# Mutating a minibinder against pathogenesis-related leaf protein 4-like

The target is pathogenesis-related leaf protein 4-like, from Pentapetalae.

Target sequence: MDILKTTFIVFVVLAMAHSSLAQNTPKDIVIVHNKARAEVGVPLPPLKWNDTLASYAHDYATTKLAECKLVHSDGPYGENLAMGYGEFSAVDAVNLWVGEKPNYEYATNSCKSGMCGHYTQVVWRNTLQVGCARLKCQNGEAWFVSCNYYPPGNYIGERPY

Starting binder: DELHRLTVVLPARNMEEAEEAVKRLVREVEKFFRENGVSEETAEILRKRLKVIADSFRESVRKNAGGTKATFRLDKRGDKFRMVLIR

A model of the two together, with the target as the first chain:
Amino acid sequence: MDILKTTFIVFVVLAMAHSSLAQNTPKDIVIVHNKARAEVGVPLPPLKWNDTLASYAHDYATTKLAECKLVHSDGPYGENLAMGYGEFSAVDAVNLWVGEKPNYEYATNSCKSGMCGHYTQVVWRNTLQVGCARLKCQNGEAWFVSCNYYPPGNYIGERPY
Amino acid sequence: DELHRLTVVLPARNMEEAEEAVKRLVREVEKFFRENGVSEETAEILRKRLKVIADSFRESVRKNAGGTKATFRLDKRGDKFRMVLIR
Repeated sequence: MDILKTTFIVFVVLAMAHSSLAQNTPKDIVIVHNKARAEVGVPLPPLKWNDTLASYAHDYATTKLAECKLVHSDGPYGENLAMGYGEFSAVDAVNLWVGEKPNYEYATNSCKSGMCGHYTQVVWRNTLQVGCARLKCQNGEAWFVSCNYYPPGNYIGERPY
Repeated sequence: DELHRLTVVLPARNMEEAEEAVKRLVREVEKFFRENGVSEETAEILRKRLKVIADSFRESVRKNAGGTKATFRLDKRGDKFRMVLIR
């Protein structure tokens, strides 16, 4: 019993560690975006990773690491930002953005309460590409996550799908 | 361990509204500390992180003349915490 339980605990810990490490790759990021896009109830084209968008996100995030300030780049792309302390992966950031789904009211194309604009960008039908970066802020404690989208979404008055 | 979660939306059209939003955020976080038995030692660490987050929100409002919104999230599961700002 003790050896079998010890072996089981080790497997669970290793599996959790692998899942945590795998939550920051381009593939992981695209999968969670496309999961949300598949769940809107109408066909949406899946997003594809774009290295130019990822490089843009990386270069911009690098300029923000000294003070870890979450300021939009004002570039030509759609943009979702997050920063966080503790266990905070790129997939965690995407899940937080998608977590705004209950705030979005499709019939009125409005946010019921709080924010929904991160969710609407994730599920924006005409957006085809995404690229992201996750960098440690210089304070050594916080993570800065930026995702950029092309074509940009969230045009005022337009529904995401 | 059970998840305890605080979510605060931070709308602000200008710096006056940003300061009001930050004051409200601080009050909600301090209430969360009391309601969830957060030790003073841990609370001091989290207050320092909260200051960084509040400064990030202020800067985003300062740079966006049309205003901005952000969402703050604080999660507690046992003695583990996650503090996030989404924009």

All structures and outcomes here are computed predictions, untested at the bench.

## Ile53Val

Shortening Ile53 to valine, in the binder's second helix, leaves predicted binding essentially unchanged. Isoleucine rests against target Met83 and Tyr85, whereas valine reaches only Met83, so the tyrosine contact appears dispensable here. The starting design remains the running best.

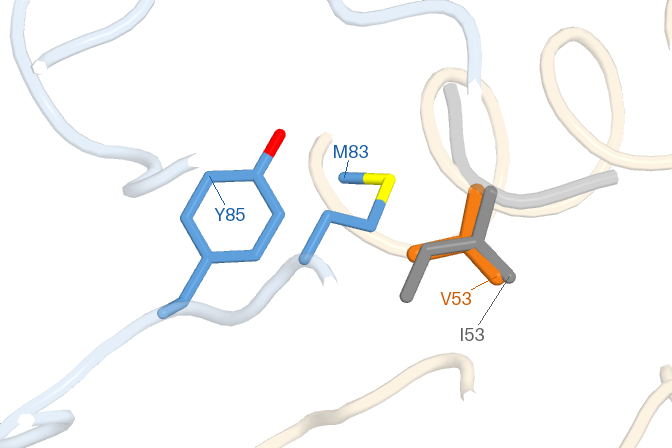
Ile53Val beside target Met83 and Tyr85, with the old side chain gray, the new one orange and target residues blue. The close-ups each come from a single predicted structure, whose polar contacts are dashed; some don't hold up in repeat predictions, and the text doesn't count them.

## Arg82Lys

With Arg82Lys, in the binder's third strand, predicted binding is stronger. Both side chains hydrogen-bond to the backbone of target Glu87 and form a salt bridge with target Asp92. Elsewhere, binder Leu85 gains contact with target Met83, while binder Glu59 loses target Val71. These shifts do not clearly explain the improvement. Lys82 is carried forward.

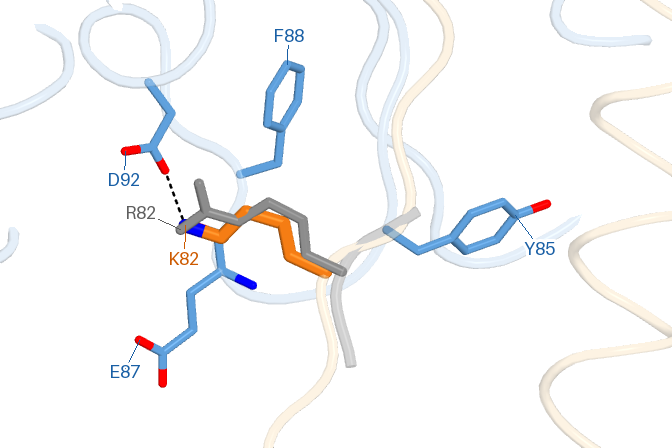
Arg82Lys with target Tyr85, Glu87, Phe88 and Asp92.

## Val84Thr

Val84Thr, on the same strand, makes the binder far less likely to bind, by the model. Valine sits against target Gly84, Phe88 and Leu96, and the variant cannot be placed reliably. Threonine swaps a methyl for a hydroxyl, which may be costly beside this nonpolar patch, at least in the present sequence. Val84 stays.

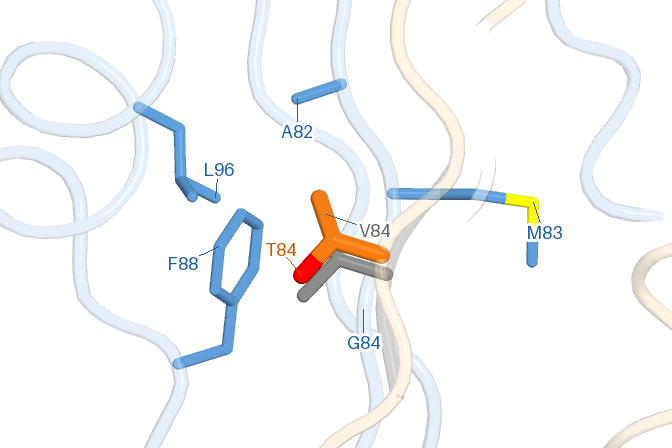
Val84Thr, laid onto the earlier design's pose, with target Gly84, Phe88 and Leu96.

## Val84Phe and Ile86Leu

Predicted binding is much weaker when Val84Phe and Ile86Leu enter the third strand together. Val84 had touched target Gly84, Phe88 and Leu96, and Ile86 target Leu96 and His118; now no dependable pose emerges. Phenylalanine may be too bulky, and both mutations remove strand-favoring beta-branching, but their effects cannot be separated. Neither is kept.

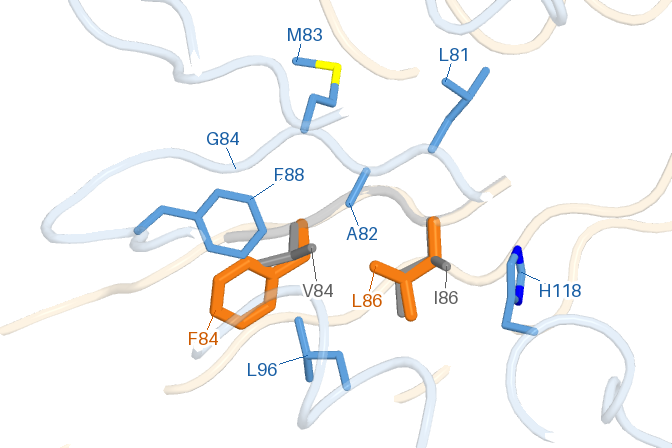
Val84Phe and Ile86Leu with target Gly84, Phe88, Leu96 and His118.

## Arg49Lys and Leu85Tyr

This variant pairs Arg49Lys in the second helix with Leu85Tyr in the third strand, and the model finds it less likely to bind. Previously, Arg49 lay against target Tyr85, while Leu85 touched target Leu70 and Met83 and made a backbone hydrogen bond with the latter. The new pose is uncertain. Tyrosine could crowd that site, though the lysine may also contribute. Both are dropped.

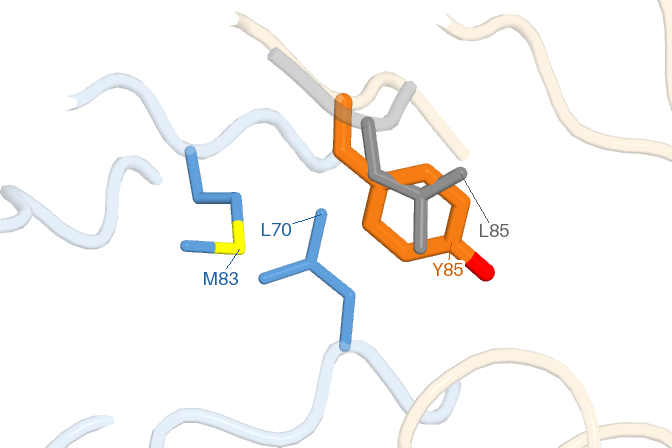
Leu85Tyr with target Leu70 and Met83.

## Leu85Val

Leu85Val on its own weakens predicted binding. Valine preserves the contacts with target Leu70 and Met83, including the backbone bond. Binder Ser56 loses a hydrogen bond to the backbone of target Cys68, although Ser56, Ile86 and Arg87 each gain contacts. The cause is unclear; perhaps leucine fills this hydrophobic site better. Leu85 is retained.

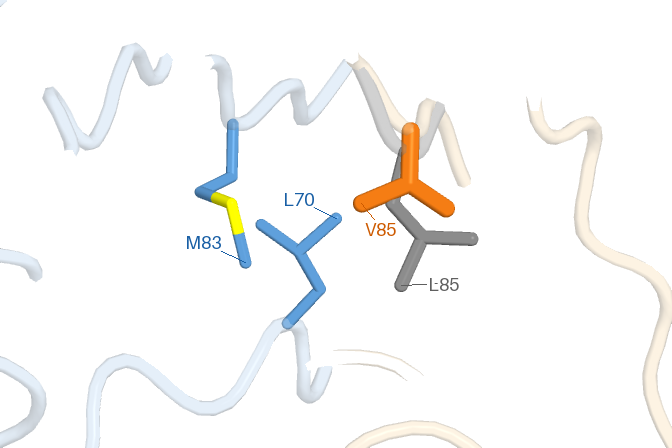
Leu85Val with target Leu70 and Met83.

## Arg73Gln

The binder becomes more likely to bind, by the model, with Arg73Gln in its second strand. The mutation removes a positive charge, but both residues only graze target Leu96. Binder Asn64 newly meets target Val71 and His72 and hydrogen-bonds to the His72 backbone, so the benefit may be indirect. This variant becomes the running best.

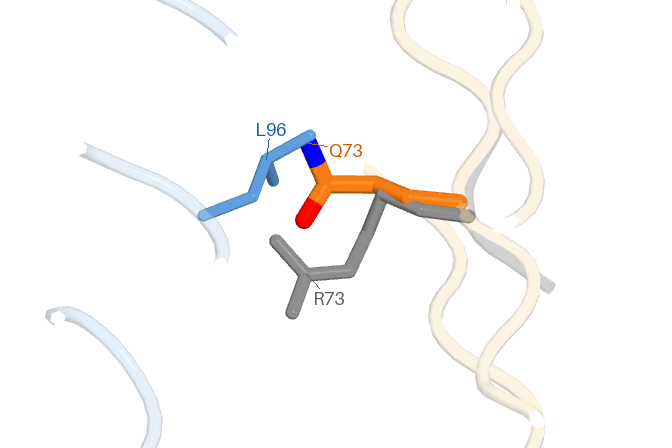
Arg73Gln near target Leu96.

## Val84Gln

Val84Gln sharply weakens predicted binding. Where valine nestled against target Gly84, Phe88 and Leu96, glutamine yields no trustworthy pose. Its longer side chain and polar amide plausibly fit poorly in a spot suited to a compact, beta-branched residue. The running best stands.

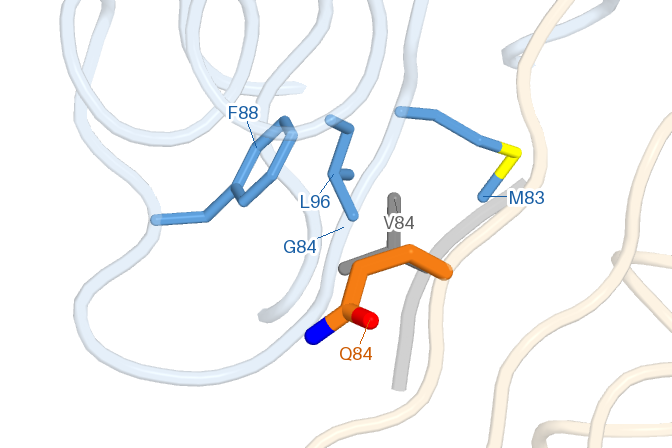
Val84Gln with target Met83, Gly84, Phe88 and Leu96.

## Met83Ile

Met83Ile, in the binder's third strand, leaves the design much less likely to bind, by the model. The backbone hydrogen bond to target Tyr85 survives, but side-chain packing against it disappears, as do binder Asn64's contacts with target Val71 and His72. Flexible methionine may fit where branched isoleucine cannot, though the lost contacts need not explain so large a drop. The methionine stays.

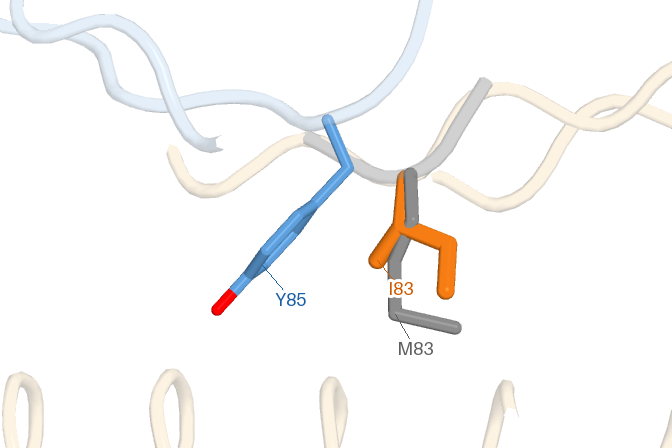
Met83Ile beside target Tyr85.

## Lys69Arg

Predicted binding holds about level with Lys69Arg in the binder's second strand. Either residue hydrogen-bonds to the backbone of target Gly114 and lies along target Met115, suggesting that both long, basic side chains serve. The running best keeps lysine.

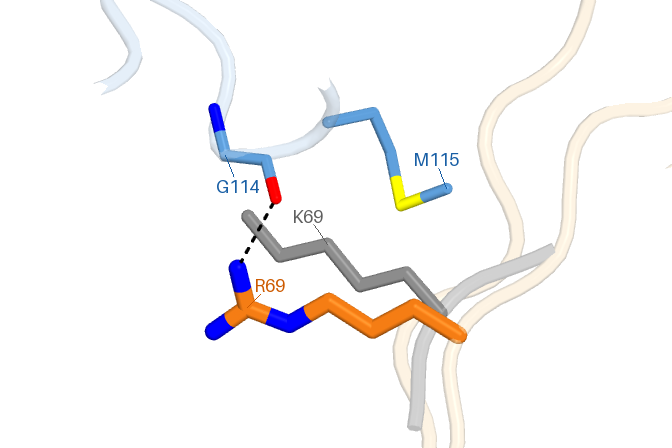
Lys69Arg with target Gly114 and Met115.

## Lys82Arg

Restoring arginine with Lys82Arg gives weaker predicted binding. The salt bridge to target Asp92 persists, but the hydrogen bond to target Glu87 goes. Binder Ile86 also loses target Ala82 and Trp97, and binder Asn64 loses target Val71. Arginine may subtly disturb how the strand sits. Lysine, favored in both comparisons, remains.

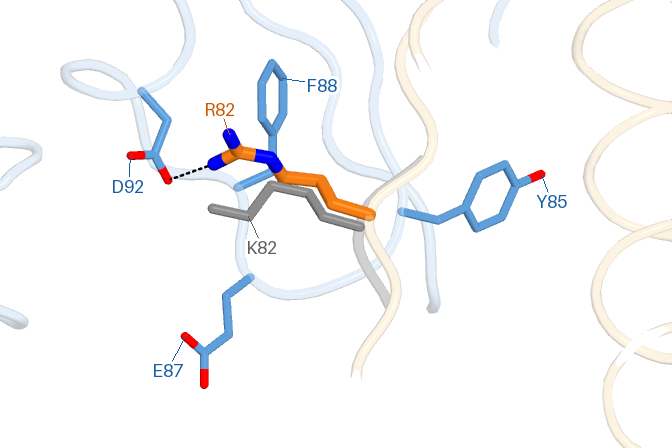
Lys82Arg with target Tyr85, Glu87, Phe88 and Asp92.

## Arg87Ile

Arg87Ile, at the binder's C-terminus, strengthens predicted binding. Arginine touched target Leu70 and His72, with hydrogen bonds to target His72, Leu81 and His118. Isoleucine keeps the Leu70 contact and bonds through its backbone to both histidines. The Leu81 bond and packing against His72 vanish, along with binder Asn64's contacts, which therefore seem inessential. A nonpolar side chain may simply suit Leu70 better. Ile87 joins the running best.

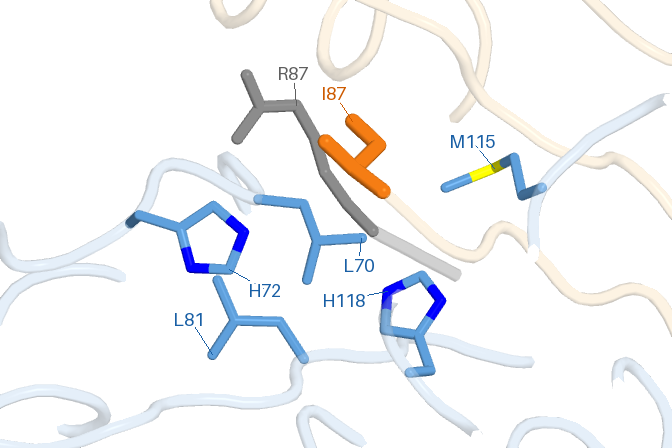
Arg87Ile with target Leu70, His72, Leu81 and His118.

## Pro11Glu and Val84Thr

Combining Pro11Glu in the first strand with Val84Thr makes binding more likely, by the model. Position 11 has no lasting target contact before or after, and threonine meets target Gly84, Phe88 and Leu96 just as valine did, so contacts do not explain the gain.

Val84Thr alone fared very poorly earlier, but the binder has since acquired Gln73 and Ile87 too. Replacing proline supplies a backbone NH that might steady the binder's sheet and help it accommodate threonine. Neither mutation can be credited separately, and both are carried forward.

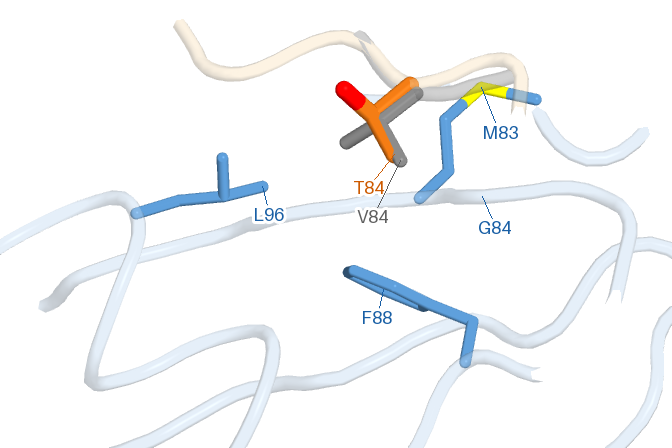
Val84Thr with target Met83, Gly84, Phe88 and Leu96.

## Arg49Asn and Val52Lys

With Arg49Asn and Val52Lys in the second helix, predicted binding is far weaker. Arg49 had leaned on target Tyr85, and Val52 had skirted target Glu67, Cys68, Met83, Tyr85 and Asn139. The model cannot settle on a pose for the variant. Asparagine may be too short, or lysine too long and charged for the space. Both are discarded.

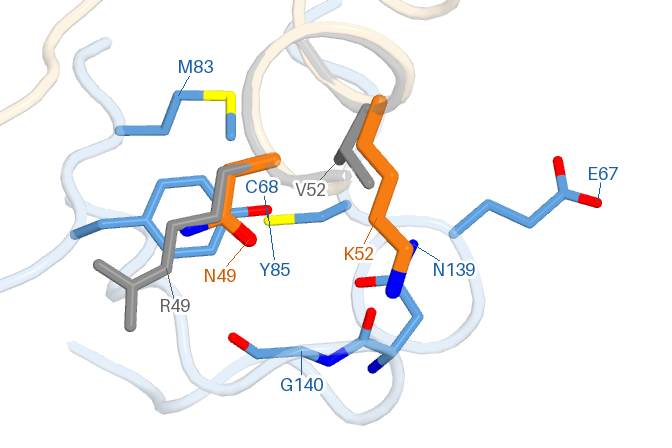
Arg49Asn and Val52Lys, laid onto the earlier design's pose, with target Glu67, Cys68, Met83, Tyr85 and Asn139.

## Lys82Tyr

Lys82Tyr makes little difference to predicted binding. Tyrosine gives up the bonds to target Glu87 and Asp92 without forming a stable replacement, and binder Met83 loses its packing against target Tyr85. These interactions thus seem dispensable in this sequence, which cautions against using them to explain earlier outcomes. Lys82 is kept.

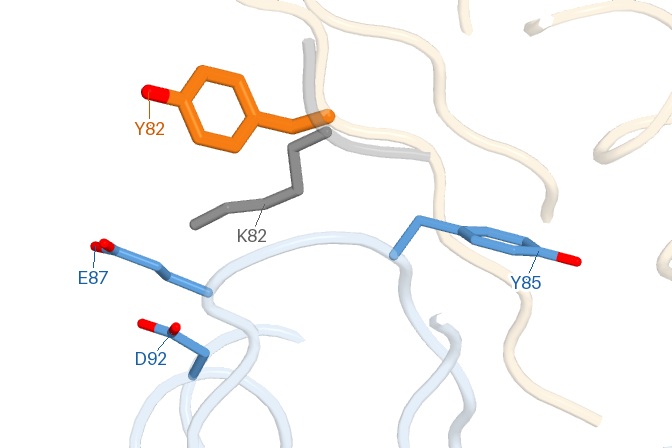
Lys82Tyr with target Tyr85, Glu87 and Asp92.

## The overall best design

The best design carries Pro11Glu, Arg73Gln, Arg82Lys, Val84Thr and Arg87Ile. Its predicted binding is far stronger than the starting design's, and its interface is modelled with confidence.

Final binder: DELHRLTVVLEARNMEEAEEAVKRLVREVEKFFRENGVSEETAEILRKRLKVIADSFRESVRKNAGGTKATFQLDKRGDKFKMTLII

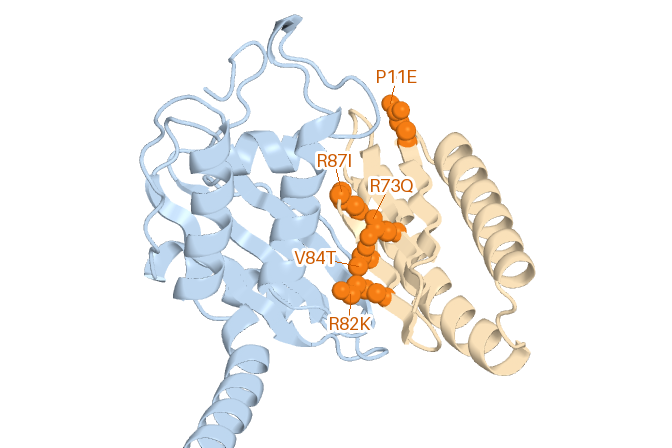
The final complex, with the target pale blue, the binder pale orange and side chains that differ from the start as orange spheres.

## What this target wants from a binder

The predictions favor a binder strand that pairs with the target's, with binder positions 83 and 85 making backbone hydrogen bonds to target Tyr85 and Met83. Along it, they prefer flexible methionine over isoleucine at 83, and leucine over valine at 85, against target Leu70 and Met83. Position 84 suits a small, beta-branched residue facing target Phe88 and Leu96: valine, or threonine in the final sequence context. Binder Ile86 covers target Ala82, Leu96, Trp97 and His118, and nonpolar isoleucine beats arginine at 87.

The edges look more forgiving. Binder position 53 accepts isoleucine or valine, 69 lysine or arginine, and 82 lysine or tyrosine. Arginine is best avoided at 73 and 82, as is glutamine at 84. Aromatics at 84 or 85, leucine at 86, and replacements for Arg49 or Val52 also warrant caution, though these were tried only in pairs.